# Tuning a minibinder against a Thiomonas surface antigen protein

The target was a surface antigen domain-containing protein from Thiomonas, and the starting design was a helical minibinder of 91 residues.

Target sequence: MRHKSWFMAIATVAMVSTAWADNWMPVLKNTPLQRFSQADINQLSEEGAAFLGSDATLLEWRNPESRAGGSFKLIASNTQEGRLCKTFRVTLYTPRDPAKSARLRACRQPAGEWRLVP

Starting design: SSYDRLAFIIQLLIELFQAFGKDEDEEEKKEGYKKFAKFLIKIIKNKFKENGEDANAETILAFIEYLAENDPGFPDELYEELKKALKEENQ

Predicted complex (target, then binder):
Amino acid sequence: MRHKSWFMAIATVAMVSTAWADNWMPVLKNTPLQRFSQADINQLSEEGAAFLGSDATLLEWRNPESRAGGSFKLIASNTQEGRLCKTFRVTLYTPRDPAKSARLRACRQPAGEWRLVP
Amino acid sequence: SSYDRLAFIIQLLIELFQAFGKDEDEEEKKEGYKKFAKFLIKIIKNKFKENGEDANAETILAFIEYLAENDPGFPDELYEELKKALKEENQ
Repeated sequence: MRHKSWFMAIATVAMVSTAWADNWMPVLKNTPLQRFSQADINQLSEEGAAFLGSDATLLEWRNPESRAGGSFKLIASNTQEGRLCKTFRVTLYTPRDPAKSARLRACRQPAGEWRLVP
Repeated sequence: SSYDRLAFIIQLLIELFQAFGKDEDEEEKKEGYKKFAKFLIKIIKNKFKENGEDANAETILAFIEYLAENDPGFPDELYEELKKALKEENQ
């Protein structure tokens, strides 16, 4: 029962991601996201949070099972309205989808969590 | 706290959907929002179940309202499709 919220969730996520793949419709055709599994989405989120919370200017990642992956590259860091904000490029790819990039911005909230902003 | 990560995942997917879908025609975007809404509801339901919480339409809608209030970039069409998809599941 101990560690069940985090460690069992990790193992459960691996098994649940097969079930999620059955319902993951091609949300954005012609983009790598159309072939991201639930595990790929979870890793993308984990790597994004790690990138934002670190001093890194580049973070590359790949899921060794799906071979989907991406990168986060810092473009700018500044303070806006008293909050640390980062502008960065996200690049995603899969074995069947060429890399595609988007420019995103996130700002750190007073409690320490990061929120994406337009 | 465990909902903070869920909120971040959803925000990230919304921003990627908008950035990657920028060049698609309006019909493709509309169909994409319908599929995206159904996928998001499934993610939210799974997280509620994982946490031992009720995954009914009312609780999911409350979480969506929270997301929309805390994200100025939350698309109106996505919000409408989320409401439609929750209504369909309640039938």

The binder's first helix made most of the contacts. At one end, its F8, I9, L12 and L13 lay along a target helix, from I41 to L52. Farther along, binder Q11, E15 and L16 met the target's strands, and binder F20 nestled among target T31, L33, L92 and K100 to A102. The second helix leaned against target W20, W24, V27 and I41.

Every structure here, and every gain, loss or tie, was computed rather than measured.

## Trial 1: E15S+F20W+K35E+I43V

Besides F20 in its pocket, this trial changed binder E15, which touched target L104 and L116; K35, near the like-charged target K29; and I43, against target W20. With these substitutions, the binder was predicted to bind better, and all were carried forward.

The new tryptophan also reached target P32 and hydrogen-bonded to the S101 backbone. Binder S15 kept target L104, E35 met target P26, and V43 met target I41. A fuller pocket and less charge repulsion may both have helped.

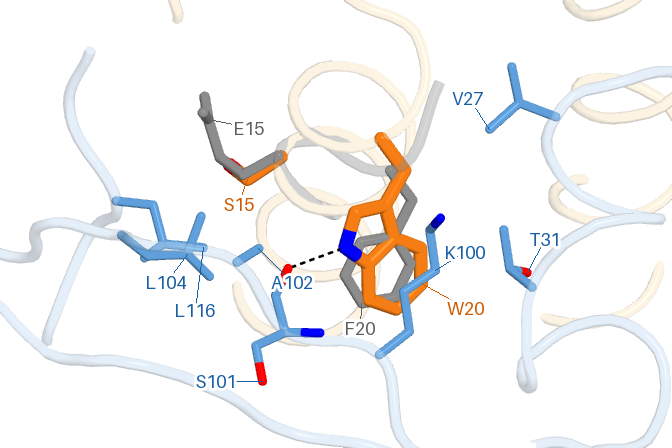
F20W and E15S, with old side chains gray, new ones orange, and target residues including T31, S101 and L104 blue. The close-ups each come from a single predicted structure, whose polar contacts are dashed; a bond that most other predictions lack is treated as absent in the text.

## Trial 2: L16I+K47S

Binder L16 rested on target L33 and V90, while K47 on the second helix grazed target Q38 and N42. Introduced together, L16I+K47S improved predicted binding and became part of the best design so far.

Binder I16 kept target V90, and S47 hydrogen-bonded to target Q38, although binder Q11 and N46 lost their hydrogen bonds. A short polar side chain may have suited Q38 better than a flexible lysine, but the isoleucine could equally have contributed.

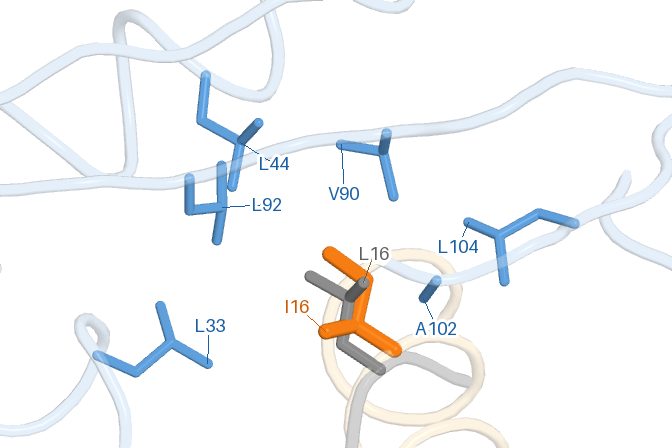
L16I among target L33, V90, A102 and L104.

## Trial 3: I9R+L12V+F17L+E35S

Binder I9, L12, F17 and E35 touched target S45, L44, L28 and V27, respectively. Compared with the best design so far, the variant ranked about equally for predicted binding and was set aside.

Binder R9 hydrogen-bonded to target N42 and S45, and S35 to the target's V27 backbone, while the smaller V12 and L17 kept their partners. New hydrogen bonds may only have repaid the cost of displacing water.

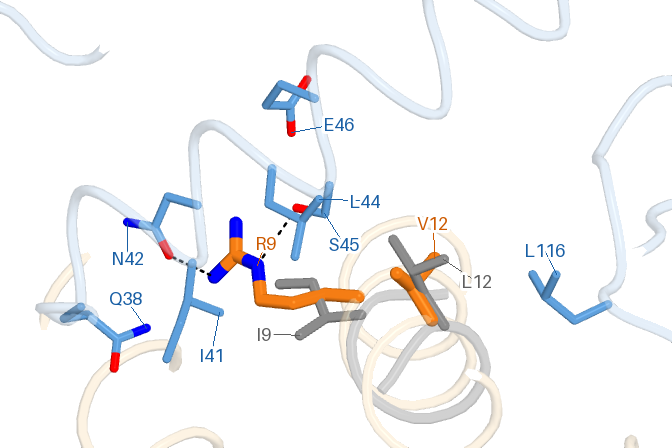
I9R and L12V beside target N42, L44 and S45.

## Trial 4: E35Y+S47L

On the second helix, binder E35 lay against target V27, and S47 bonded to target Q38. Put simply, E35Y+S47L was expected to stick about as before, and it was not kept.

Both new side chains only brushed the target. Binder N46 regained its hydrogen bond to target Q38, perhaps covering for the lost serine.

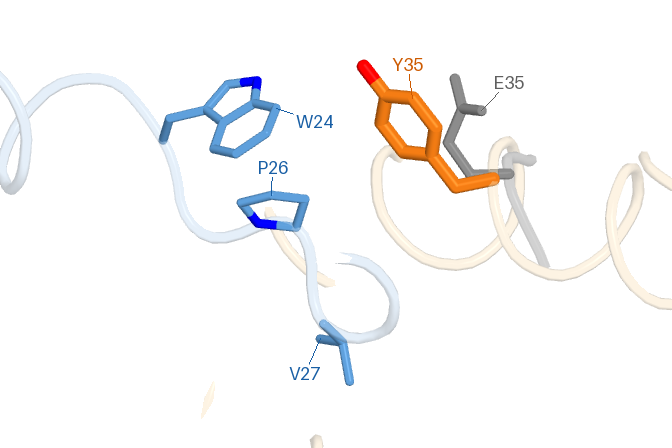
E35Y near target W24, P26 and V27.

## Trial 5: I9M+Q11A+A19S+G73D

Binder I9 touched target S45, Q11 skimmed target W114 to L116, and A19 sat on target A102. G73, in a binder loop, had no lasting contact. Once these substitutions were made, the binder was predicted to bind better, making it the best design so far.

Binder M9 spread across target I41, N42 and S45, while A11 stayed marginal. S19 hydrogen-bonded to the target's R103 backbone, and D73 formed a salt bridge with target R115 and touched P118. Broader packing and new polar pairings plausibly shared the credit.

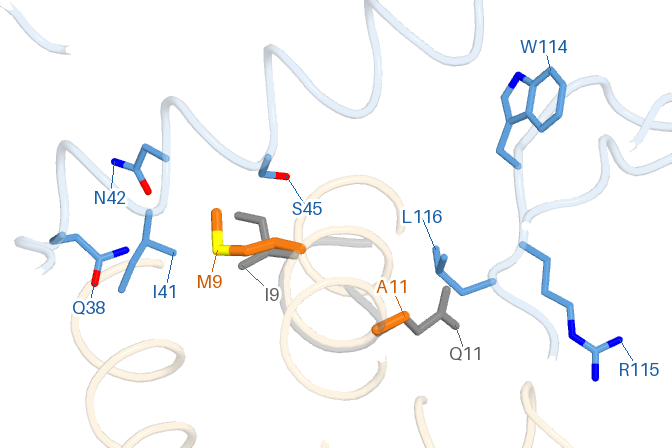
I9M and Q11A with target I41, N42, S45 and L116.

## Trial 6: M9Y+S15F+N46L+E50H

Binder M9 lay along the target helix, S15 touched target L104 and L116, N46 touched target Q38, and E50 bonded to target N42. In this binder, the substitutions were a major setback for predicted binding and were discarded.

No reliable bound arrangement emerged, so contacts could not explain the loss. Aromatic rings at binder positions 9 and 15 may have crowded the interface.

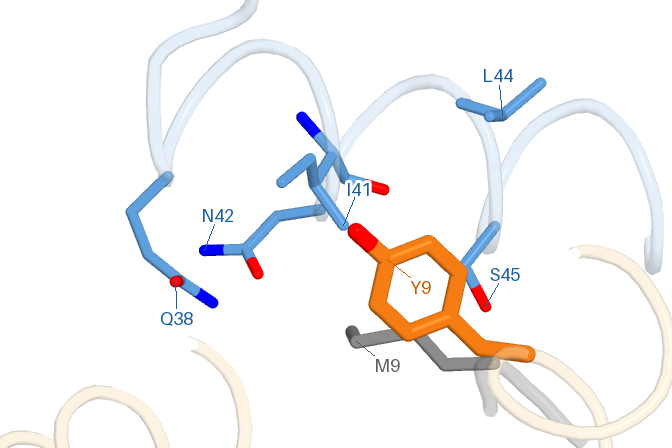
M9Y, overlaid on the earlier design's pose, near target I41, N42 and S45.

## Trial 7: L12Y+I16H+W20Y+E50M

Binder L12 touched target L44, I16 touched target A102 and L104, W20 filled its pocket, and E50 bonded to target N42. Against the best design so far, this variant ranked far lower for computed binding and was dropped.

Its placement on the target was too uncertain to read. Putting polar rings into a largely hydrophobic patch was a plausible cause.

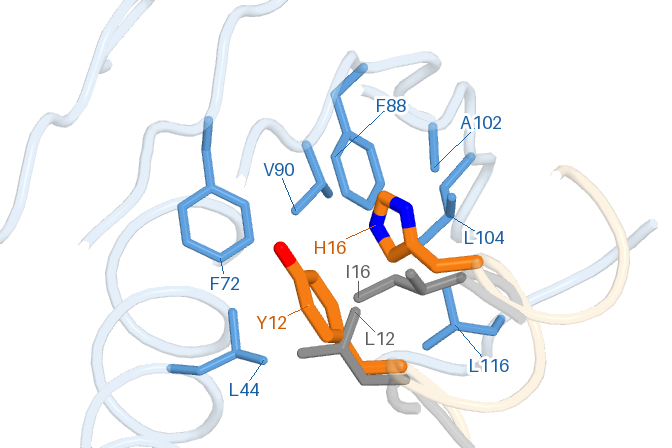
L12Y and I16H, overlaid on the earlier design's pose, near target L44, V90 and L104.

## Trial 8: F17L+S19N+F36M+N56T

Binder S19 bonded to the target's R103 backbone, and F36 grazed target V27 and L28. Binder F17 and N56 had no consistent partner. In short, the modelled binder held about as tightly as before, and nothing was kept.

N19 preserved the backbone bond. Binder L17 reached target V27, L28 and L33, but I16 lost target A102 and L104, so the changes may have cancelled.

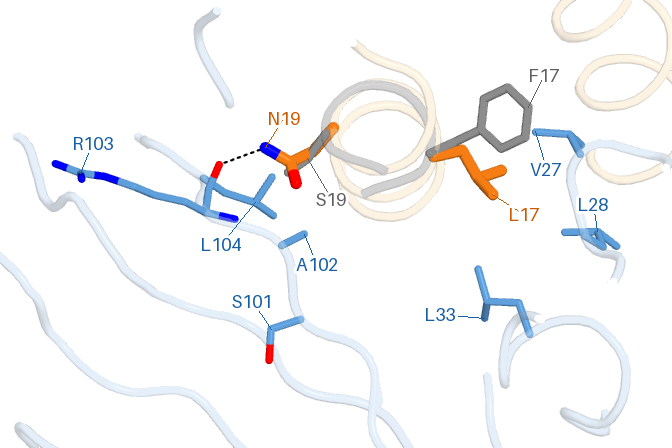
S19N and F17L with target V27, L28, A102 and R103.

## Trial 9: T59S+E77Q

T59 and E77 sat on the binder's third and fourth helices, without stable target contacts. With T59S+E77Q, the binder was predicted to bind about equally well, and the pair was left out.

Neither replacement engaged the target, which probably explained the tie.

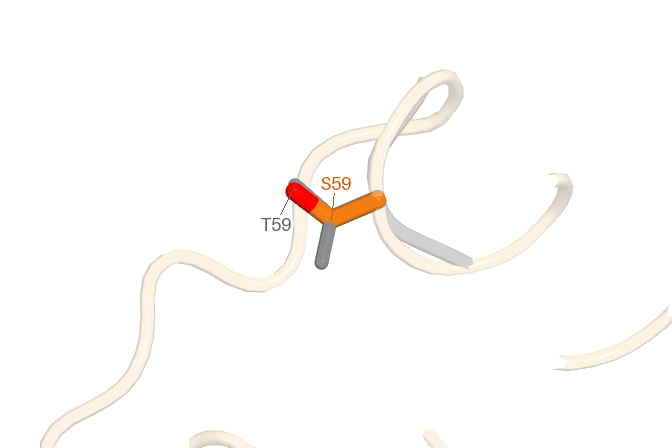
T59S, with the old binder overlaid on the new pose and no target residue close enough to draw.

## Trial 10: M9N+S15L+I16W+D73W

Binder M9 covered target I41, N42 and S45, S15 and I16 shared target L104, and D73 paired with target R115. Together, the substitutions dealt predicted binding a large setback and were rejected.

The binder shifted. Its W16 reached target L33, V90, L92 and A102, but the D73 salt bridge and the S19 backbone bond disappeared. Extra bulk at positions 15 and 16 may have pushed the helix out of place.

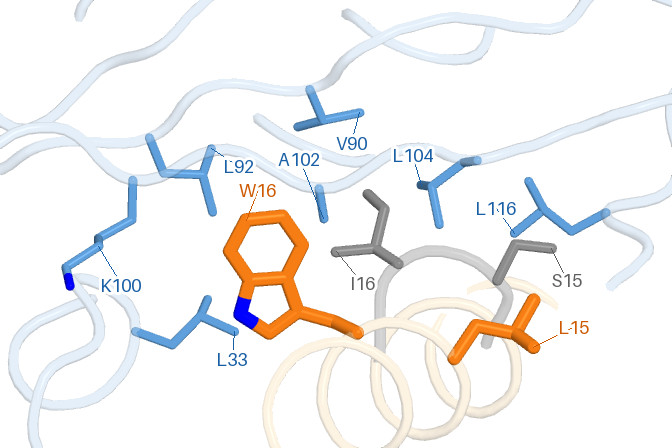
I16W and S15L among target L33, V90, L92 and L116.

## Trial 11: A11R+I14V+S19E+S47T

Binder A11 skimmed target L116, and I14 had no regular contact. S19 and S47 bonded to the target's R103 backbone and Q38, respectively. Set beside the best design so far, the variant ranked about level in predicted binding and was not adopted.

Binder T47 kept the Q38 bond, as its hydroxyl allowed. E19 lost the backbone bond, and binder I16 and W20 lost some packing, so the contacts did not readily explain the tie.

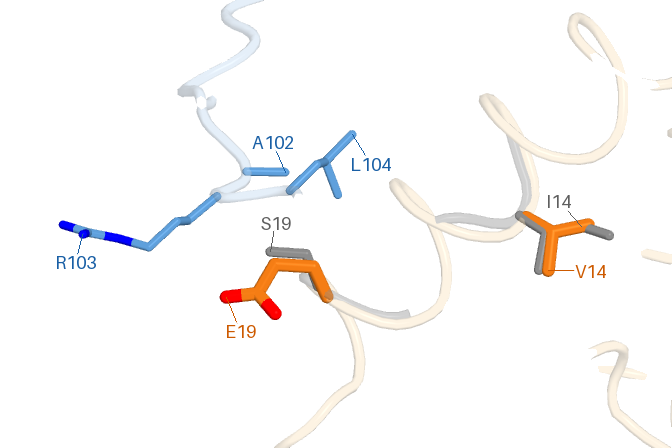
S19E and I14V with target A102, R103 and L104.

## Trial 12: D54E+T59S

Neither D54, in a binder loop, nor T59 held on to the target. Simply put, D54E+T59S left the predicted grip about unchanged and was not retained.

Both substitutions preserved their chemistry and stayed off the interface, which was the likely reason.

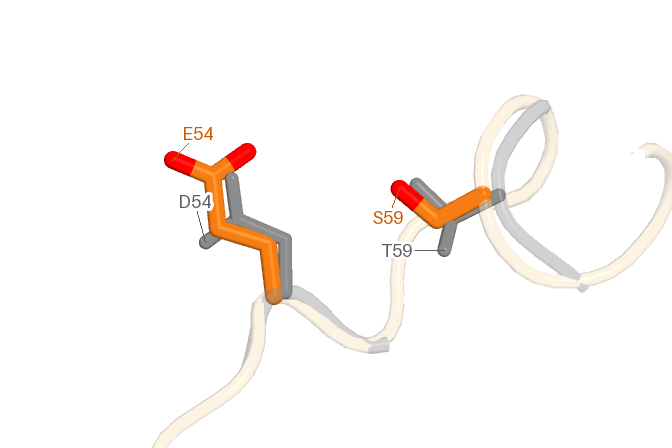
D54E and T59S, with no target residue near enough to show.

## Trial 13: M9T+A11F+I16V+K42V

Binder M9 lay on the target helix and I16 on target A102 and L104, while binder A11 and K42 brushed target L116 and Q38. With these changes, the binder was expected to bind about as well, so the best design so far stood.

Binder T9 hydrogen-bonded to target S45, and V16 kept isoleucine's partners, suggesting that a smaller branched side chain sufficed. Binder F11 and V42 remained peripheral.

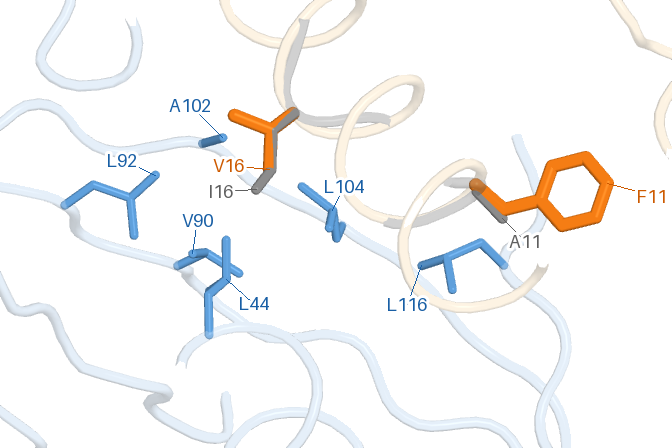
I16V and A11F near target A102, L104 and L116.

## Trial 14: L13I+F17G+E35R+V43Y

Binder L13, E35 and V43 touched target L33, V27 and I41, respectively, and F17 had no persistent contact. Brought into this binder, the set was a setback for computed binding and was dropped.

The pose moved, with binder I13 and Y43 meeting the target's W20 and R35 bonding to the target's W24 backbone. Binder I16 lost its strand contacts. Glycine may have loosened the first helix, or the bulky tyrosine may have redirected it.

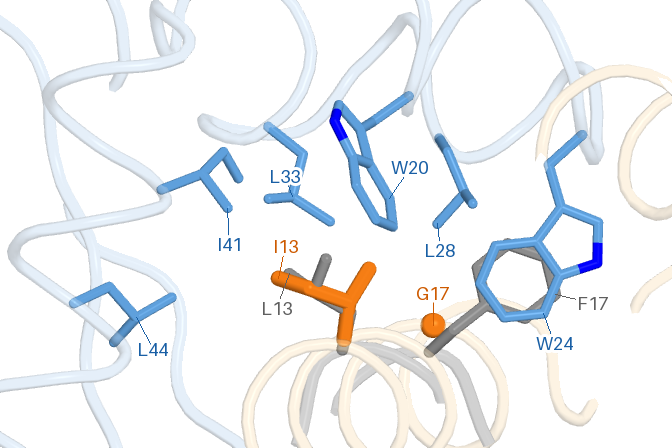
L13I and F17G beside target W20, W24, L28 and I41.

## Trial 15: I16G+F17L+P72N+D73V

Binder I16 rested on target A102 and L104, F17 lacked a firm partner, and P72 and D73 engaged target R115. Relative to the best design so far, the variant ranked far lower for predicted binding and was discarded.

Binder G16 made no lasting contact, while N72 and V73 touched target L116 to P118 without the D73 salt bridge. Lost hydrophobic packing and lost charge pairing were likelier causes than F17L, which had also appeared in neutral variants.

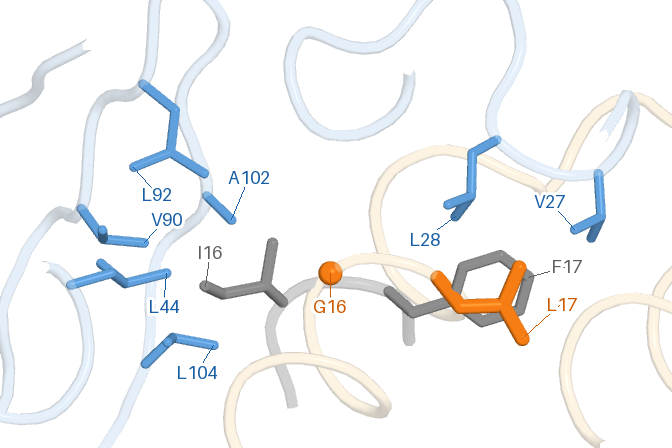
I16G and F17L with target V27, V90, A102 and L104.

## Trial 16: L6T+M9K+E28G+E31Q

Of these binder positions, only M9 consistently touched the target, at I41, N42 and S45. In plain terms, the variant was predicted to stick much as before, and it was not kept.

Binder K9 retained those contacts and hydrogen-bonded to target N42. Its long carbon chain probably stood in for methionine.

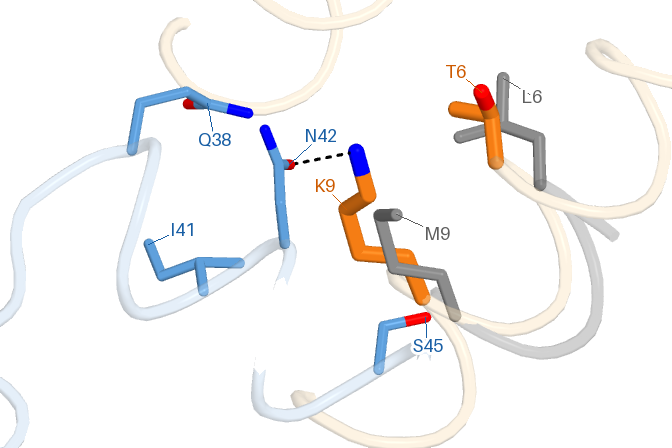
M9K and L6T with target I41, N42 and S45.

## The design carried forward

The overall best came from trial 5 and included the substitutions from trials 1 and 2, giving I9M+Q11A+E15S+L16I+A19S+F20W+K35E+I43V+K47S+G73D. Its predicted binding was far better than the starting design's, and its interface was modelled with confidence.

Final design: SSYDRLAFMIALLISIFQSWGKDEDEEEKKEGYKEFAKFLIKVIKNSFKENGEDANAETILAFIEYLAENDPDFPDELYEELKKALKEENQ

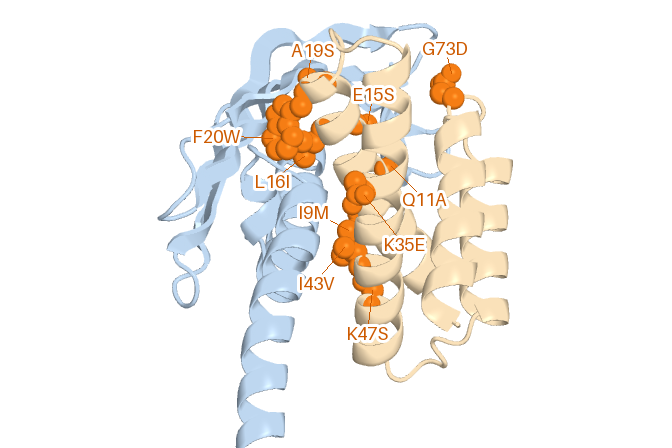
The final complex, with the target pale blue, the binder pale orange, and side chains that differ from the start as orange spheres.

## What this target wants from a binder

The predictions favored a first helix with a well-fitted hydrophobic face: binder F8 and L12 on the target helix, isoleucine or valine at position 16 against the strands, and tryptophan at 20 in the pocket by target L33 and L92. A small serine suited binder position 15. Position 9 accepted methionine, lysine, arginine or threonine, and serine or asparagine at 19 could bond to the target backbone, though that bond appeared dispensable.

Around this core, they favored polar partners for target Q38 and N42, as at binder positions 47 and 50, and an acidic loop, with binder D71 and D73 facing target R115.

They disfavored variants with large hydrophobic residues at binder position 15, with glycine, histidine or tryptophan at 16, with hydrophobic replacements for D73, or with glycine at 17 alongside tyrosine at 43. Because substitutions always came in groups, each of these preferences remained an inference from combinations.